Interviewer: What surface of the target does the binder cover?

Designer: A mostly helical face of TcmP, the three-Cys-motif partner protein from Cyclobacteriaceae, where hydrophobic patches lie among charged side chains. All structures and effects on binding here are computed estimates, not measurements.

Interviewer: The target sequence is: MAVKDLHDKPFDQGTLTKLEIFEKYTQAWIPVFTITKGPEIFIVDFFAGTGYDIDGVAGSPIRILSKILDFAPLLLKYKTTVILHLNEFKKSKLELLKEATTQYILAHPILKKVLKIDFTSLEFEKSFEREYPHIERLPALVFLDQNGVKFLNRTYLSKLEKTRVTDFLYFVSTSYLKRFRDTPEFKAMGIEMDFITKNPFRFIHQSLLDILRSWLPISSQLKLYPFTIKKPSGIYGLVFGASHPAAVVKFLEIAWKQNELNGSANFDIDEDLNKGQIDLFAGKMLTKKELFQRNLEEGVLSGEVKSNVEAFFFTLDRGHIPIHAKEVLDRLKKDKRVDYRSSSPLITYDNVCKNKLKQDYLLIKKR

The starting minibinder, of 78 residues, is: MKKIEDLTREELDDEIIIKLADISSDMDEIYENVKDEVSSYEEFFEKYFFPMLDEAIEDELADMTTEQKEEYKKMLVD

In silico complex, binder last:
């Protein structure tokens, strides 16, 4: 039976966007944990694939290896080993993966000094159970690039949430939710489809994240962020998960660099390019960033957002980066609507999380 | 705020974490800017990347004494 995955044709643009986000986040991730949490760090790809597409473009396992290679001098300096586990259920794909990774390591022998790599050909459930002790024990970066949505459920989300030093990237196909919403299998998963179907289909991935967030304990520090990916075959997306605010800021910066229009999709999901026109009676329609900035401004002026700390988390919680909030607060101060003690609104990660600076935003009355 | 000598290892690591992530994200650009000035990738790390990393760590820990900074850096490589 022919394998119908990515290796028999070139990667589409949606897949390339996913792989770029994986690669950029891995690049930011490796040095932090090499320096702070050695002597071992763990990276796992539960759906590893074959390594390359038909044109020789690197998939996730080779991109991960390339980032380990890039940091090999750092790994040696800090005496840290990357433990890399690659799972691929299809044995024929696994043999291609082993050949690709073997040739890569032979071409770059320094990897033998900083890398411990192993492989399995297990169903996801068995592979996850086998590798979960590493995820619990070590700083872990977890890739779940499934074909479908089946394994994004309460059980696996709960297990990842319970670890304190785990970042993860789920890649899911959310188009299948609409197709299978009435099946007993999906109903048994406890997914309430009413949240999914109340919005336009292009938002189905974002609606899925609201469900996932509802599964988390109210005390959880785990934050989930989407990046919706439109492919010819349907709507897919990334679910990024991390508990540390620095990881959240870094992911959101990567996401907004991928698409400066919305920071959450590889296409114009909010239809913002059409919003430059002004209706003389309806006024200007707001882009995603403008709407966020308007909501923050209203929150500050109403007294609902009273400080830099509240504004910072208001911003991250809505999937925006601190510079978007800084623009609002700078404008409010310049316009004499708001005042604050420092020359800046103090809204960066360093201000709020590292140095724990607190600054109230004081409303200025106008008559 | 805790005095520096009262911080746990995890709290000290948190002081530098975002700066490490930023430098790491820019590594390709840094290398491209200086690649003609180095004869190997190892020299790039020794001459440019490690000094930049050390400087960034020291700047983030500016309130520590030189002895405290050296003690922390030693813990990172142990």
């Amino acid at each position: 039976m022919a394998v119908k995955d990515l290796h028999d044709k070139p990667f589409d643009q949606g897949t390339l966007t996913k792989l770029e986000i994986f690669e950029k986040y891995t690049q930011a991730w490796i040095p932090v944990f090499t320096i702070t949490k050695g002597p071992e760090i763990f990276i796992v790809d539960f759906f590893a694939g074959t390594g390359y597409d038909i044109d020789g473009v690197a998939g996730s396992p080779i991109r991960i290896l390339s980032k380990i290679l890039d940091f090999a001098p750092l790994l040696l300096k800090y005496k840290t080993t990357v433990i890399l586990h690659l799972n691929e259920f299809k044995k024929s794909k696994l043999e291609l993966l082993k050949e690709a990774t073997t040739q890569y390591i032979l071409a770059h022998p320094i990897l033998k000094k900083v890398l411990k790599i192993d492989f399995t050909s297990l169903e996801f459930e068995k592979s996850f159970e086998r590798e979960y002790p590493h995820i619990e024990r070590l700083p872990a970066l977890v890739f779940l690039d499934q074909n479908g949505v089946k394994f994004l459920n309460r059980t696996y989300l709960s297990k990842l949430e319970k670890t304190r030093v785990t970042d993860f990237l789920y890649f899911v196909s959310t188009s299948y939710l609409k197709r299978f919403r009435d099946t007993p299998e999906f109903k048994a998963m406890g997914i309430e489809m009413d949240f999914i179907t109340k919005n336009p289909f292009r938002f189905i991935h974002q609606s899925l994240l609201d469900i996932l967030r509802s599964w988390l304990p109210i005390s959880s520090q785990l934050k989930l962020y989407p990046f919706t990916i439109k492919k010819p075959s349907g709507i897919y997306g990334l679910v990024f998960g991390a508990s540390h605010p620095a990881a959240v800021v870094k992911f959101l910066e990567i996401a907004w660099k991928q698409n400066e229009l919305n920071g959450s999709a590889n296409f114009d999901i909010d239809e913002d390019l059409n919003k430059g026109q002004i209706d003389l009676f309806a006024g200007k329609m707001l882009t995603k960033k403008e709407l966020f900035q308007r909501n923050l401004e209203e929150g500050v002026l109403s007294g609902e957002v009273k400080s830099n700390v509240e504004a910072f988390f208001f911003t991250l919680d809505r999937g925006h980066i601190p510079i978007h909030a800084k623009e609002v607060l700078d404008r409010l101060k310049k316009d004499k609507r708001v005042d604050y003690r420092s020359s800046s609104p103090l809204i960066t990660y360093d201000n709020v999380c590292k140095n724990k600076l607190k600054q109230d935003y004081l409303l200025i009355k106008k008559r | 705020m805790k005095k520096i000598e009262d911080l746990t290892r995890e709290e000290l690591d948190d002081e530098i974490i975002i700066k490490l992530a930023d430098i790491s994200s820019d590594m390709d650009e840094i290398y491209e800017n200086v690649k003609d000035e180095v004869s190997s990738y190892e020299e790039f790390f020794e001459k440019y990347f490690f000094p930049m990393l050390d400087e960034a760590i020291e700047d983030e820990l500016a309130d520590m004494t030189t002895e405290q900074k050296e003690e922390y850096k030693k813990m990172l490589v142990d």

Each step is compared with the template, the best design so far. In binder helix 2, Glu60 holds target Lys354 through a salt bridge, packing and a backbone hydrogen bond, though it lies near the like-charged target Asp350. With p.Glu60Asp as the only difference, would predicted binding stay the same?

Designer: No, it is predicted to fall sharply. The variant has no reliable pose, but the shorter side chain may reach the lysine poorly while still being repelled by Asp350.

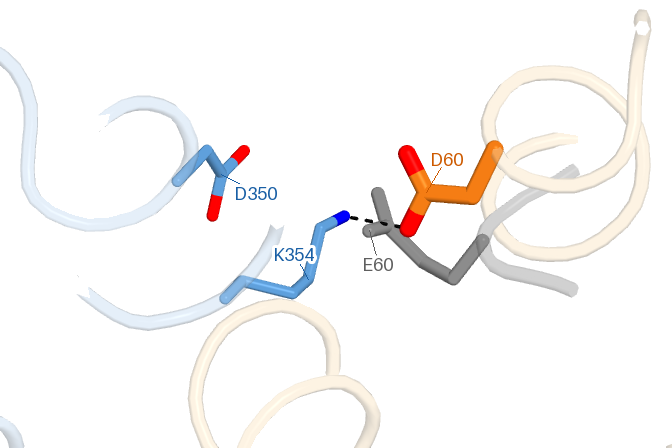
The p.Glu60Asp replacement, with the old side chain gray, the new one orange, and target Asp350 and Lys354 blue. These views use one predicted model apiece and draw its polar contacts as dashes; only those that persist from model to model count as bonds in the text.

Interviewer: Phe45, in the same helix, rests against target Pro73. Is p.Phe45Lys expected to enhance or reduce affinity?

Designer: It is expected to reduce it greatly, and the binder's placement becomes uncertain. Aromatic rings stack well on proline, and a flexible, charged lysine is probably a poor substitute.

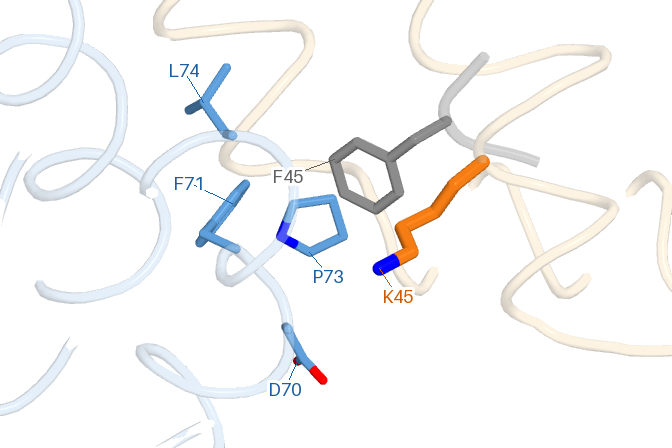
The p.Phe45Lys variant laid onto the template's pose, beside target Asp70, Phe71, Pro73 and Leu74.

Interviewer: Met27, in binder helix 1, lies against target Asp70 and Phe71. Is p.Met27Tyr modelled as tighter or looser than the template?

Designer: Much looser, by prediction. There is no dependable pose to inspect, but tyrosine's hydroxyl may be costly to bury beside Phe71.

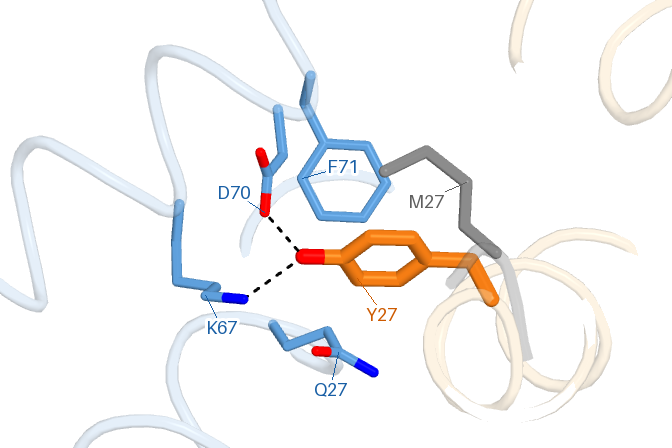
The p.Met27Tyr replacement with target Gln27, Lys67, Asp70 and Phe71.

Interviewer: Binder Arg9, early in helix 1, only grazes target Ile35 and Thr36. Does p.Arg9Asn represent a predicted improvement?

Designer: No, a large regression, with no trustworthy pose. Such light contacts don't explain the loss, although asparagine's poorer fit in helices might contribute.

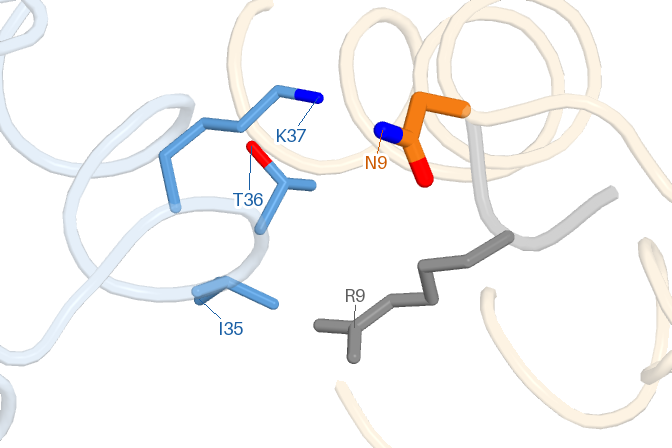
The p.Arg9Asn variant laid onto the template's pose, near target Ile35, Thr36 and Lys37.

Interviewer: Phe50, in binder helix 2, nestles against target Pro73, Leu74 and Lys77. Does p.Phe50Ile enhance modelled binding?

Designer: No, modelled binding drops, and the new contacts are uncertain. Isoleucine is hydrophobic too, but presumably cannot span this patch as the ring does.

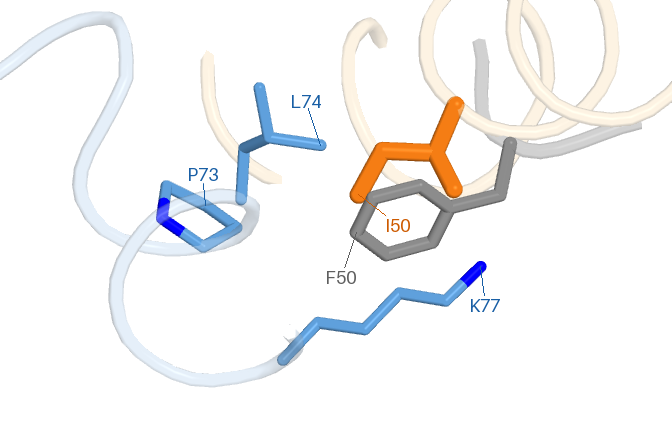
The p.Phe50Ile replacement with target Pro73, Leu74 and Lys77.

Interviewer: Back to binder Met27, against target Asp70 and Phe71. If p.Met27Gln were the only change, would computed binding hold steady?

Designer: No, it is computed to decrease steeply, leaving no convincing pose. Glutamine is about as long as methionine, which suggests that its polar tip is the trouble.

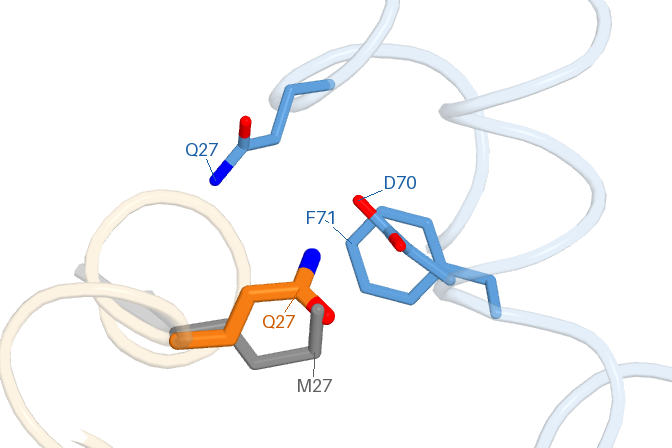
The p.Met27Gln variant laid onto the template's pose, with target Gln27, Asp70 and Phe71.

Interviewer: Asp13, in binder helix 1, leans on target Thr36. Should we expect p.Asp13Ile to raise or lower affinity?

Designer: The expectation is much lower affinity. The variant cannot be placed reliably, but a branched hydrophobe may be ill suited to the polar edge formed by target Thr36 and Lys37.

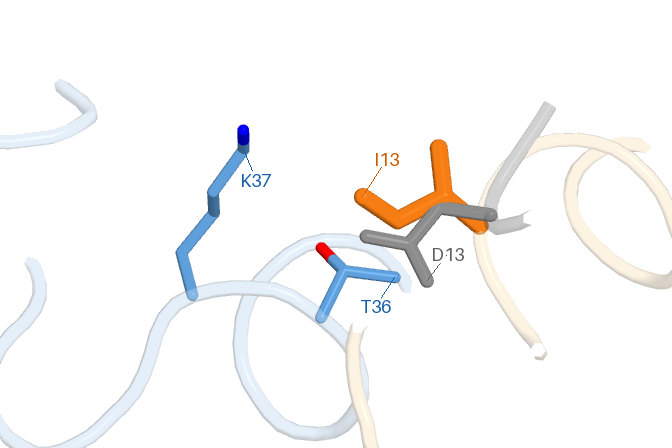
The p.Asp13Ile replacement with target Thr36 and Lys37.

Interviewer: Further along that helix, Ala21 lightly brushes target Ala28, Val32 and Lys250. Is p.Ala21Ser predicted to bind more tightly or more loosely?

Designer: Far more loosely, the prediction says, and without a clear pose. Those faint contacts hardly account for it. Perhaps the hydroxyl enters a snug space with no hydrogen-bond partner.

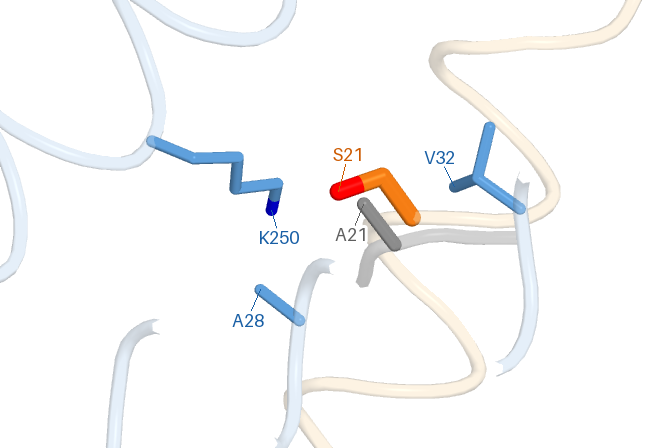
The p.Ala21Ser replacement with target Ala28, Val32 and Lys250.

Interviewer: Binder Phe50 still covers target Pro73, Leu74 and Lys77. Is p.Phe50Ala an improvement in predicted binding?

Designer: No, a severe predicted regression, with the pose in doubt. Alanine fares worse than isoleucine, consistent with a cost that grows as nonpolar surface is removed. The starting design remains the template.

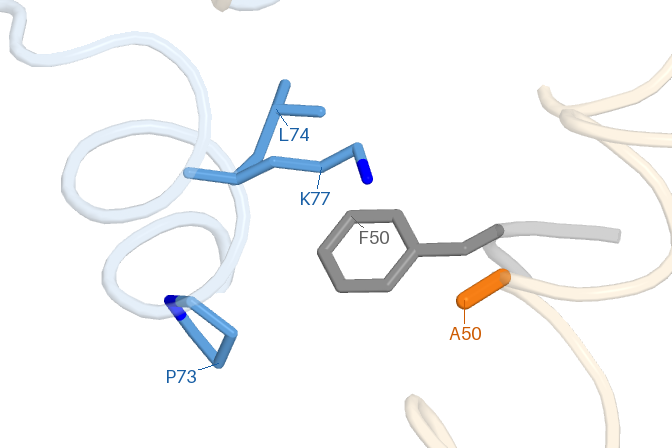
The p.Phe50Ala variant laid onto the template's pose, facing target Pro73, Leu74 and Lys77.

Interviewer: Ile18, in binder helix 1, sits against target Ala246, Val249 and Tyr349. Does p.Ile18Phe enhance computed binding?

Designer: Yes, computed binding rises greatly, and this variant becomes the template. Phenylalanine meets the same residues, and its longer reach probably fills that hydrophobic patch better. Elsewhere, binder Ile17 gains packing with target Ala246, and binder Tyr41 with target Pro73. Hydrogen bonds from binder Asp14 to target His244 and binder Ser25 to target Lys250 are lost, as is binder Leu53's contact with target Ile35.

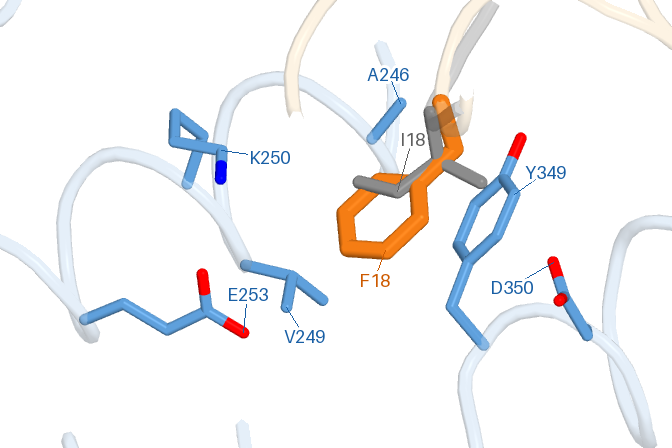
The p.Ile18Phe replacement with target Ala246, Val249, Lys250 and Tyr349.

Interviewer: In this template, binder Met27 still touches target Asp70 and Phe71. With p.Met27Phe as the sole difference, would predicted binding be unchanged?

Designer: No, it is predicted to increase, so the replacement is carried forward. The ring keeps those partners. Binder Arg9 gains a hydrogen bond to target Thr36's backbone, binder Asp13 forms a salt bridge with target Lys37, and binder Asp14 regains target His244, while binder Ser24 loses touch with target Phe71. Given the tyrosine and glutamine results, the site seems to accept bulk but not a polar tip, though those steps use the earlier template.

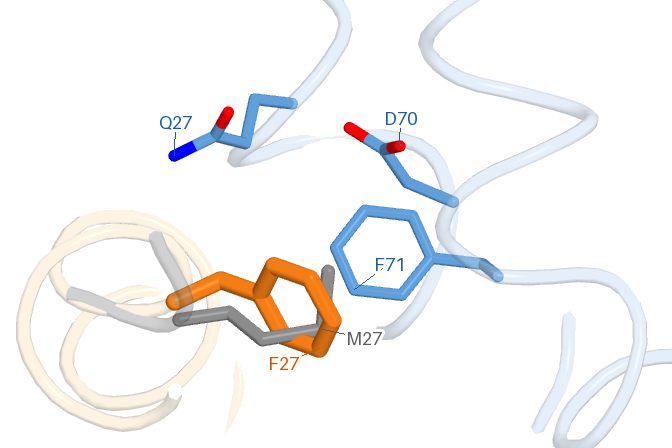
The p.Met27Phe replacement with target Gln27, Asp70 and Phe71.

Interviewer: Ser24, in binder helix 1, now packs against target Ala28 and Pro31, hydrogen-bonds to Ala28's backbone, and makes a backbone hydrogen bond to target Gln27. Is p.Ser24Gly expected to enhance or reduce affinity?

Designer: It is expected to enhance it, and it joins the template. Glycine keeps only the backbone bond to target Gln27, which binder Phe27 now also touches. Removing the side chain may let the helix settle closer, outweighing glycine's usual cost to helix stability.

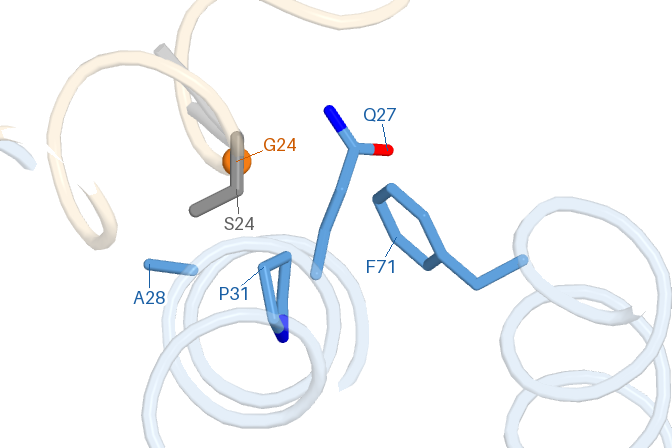
The p.Ser24Gly replacement with target Gln27, Ala28, Pro31 and Phe71.

Interviewer: Glu10, in binder helix 1, forms a salt bridge with target Arg164 in the starting design, but in the template it just skims target Lys37. Is p.Glu10Ile modelled as tighter or looser?

Designer: It is modelled as looser, so glutamate stays. Isoleucine finds no lasting contact with the target. The contacts explain little, though a negative charge may help near these basic residues.

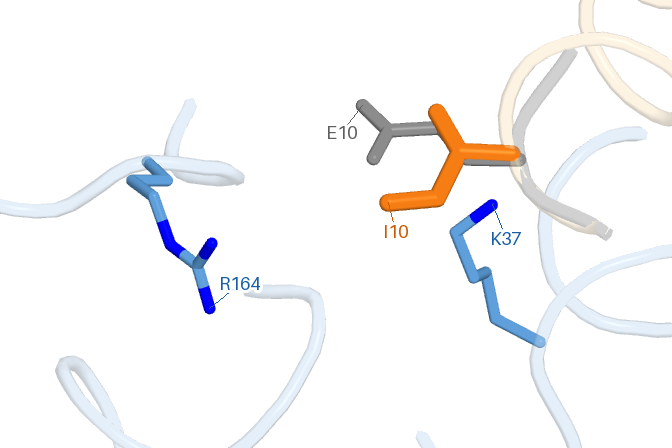
The p.Glu10Ile replacement with target Lys37 and Arg164.

Interviewer: Binder Phe18 now lies against target Ala246, Val249, Lys250 and Tyr349. Does p.Phe18Met improve predicted binding?

Designer: No, the prediction is about the same, and the template keeps phenylalanine. Methionine retains those partners except Lys250, which binder Ser25 now touches. An aromatic ring thus seems optional here. What both residues offer over isoleucine may be reach, or the absence of a branch near the backbone.

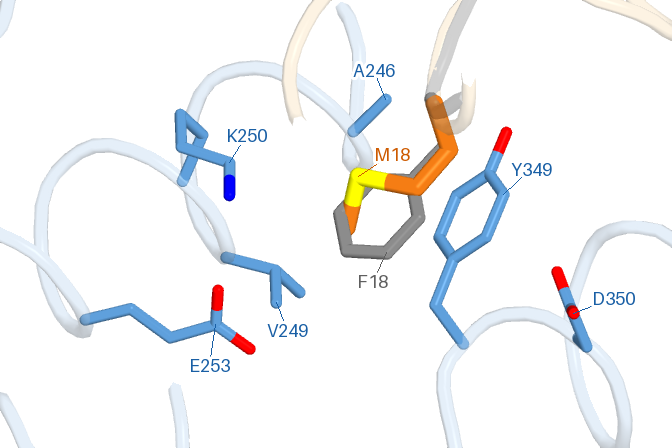
The p.Phe18Met replacement with target Ala246, Val249, Lys250 and Tyr349.

Interviewer: Which design ranks best overall?

Designer: The one combining p.Ile18Phe, p.Met27Phe and p.Ser24Gly. It is predicted to bind far better than the start, with a confidently modelled interface. Its sequence is: MKKIEDLTREELDDEIIFKLADIGSDFDEIYENVKDEVSSYEEFFEKYFFPMLDEAIEDELADMTTEQKEEYKKMLVD

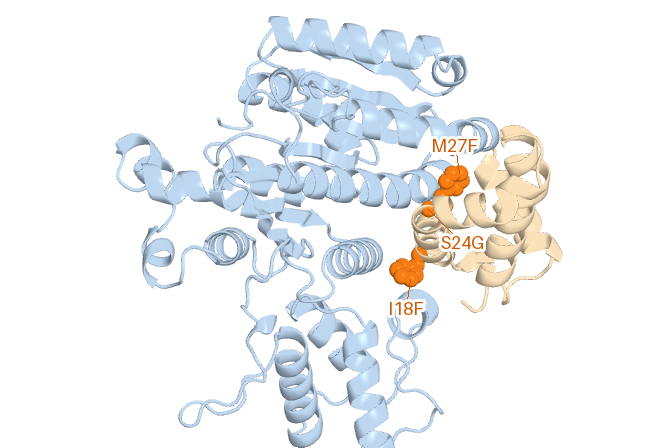
The whole final complex, with the target pale blue, the binder pale orange, and side chains that differ from the start as orange spheres.

Interviewer: What does this target want from a binder?

Designer: Along binder helix 1, the predictions favor a long hydrophobe, phenylalanine or methionine, at position 18 against target Ala246, Val249 and Tyr349, and phenylalanine at 27 beside target Phe71. Between them they favor very small residues, alanine at 21 and glycine at 24. In helix 2, they favor keeping Phe45 and Phe50 around target Pro73, and Glu60 long enough to reach target Lys354. At the polar edge near target Thr36 and Lys37, binder Arg9, Glu10 and Asp13 each outrank the one alternative tried.

The predictions argue against a polar tip at binder position 27, serine at 21, lysine at 45, smaller side chains at 50 or 60, and isoleucine in place of the acids at 10 and 13. They also warn against assuming that a residue in light contact is free to change.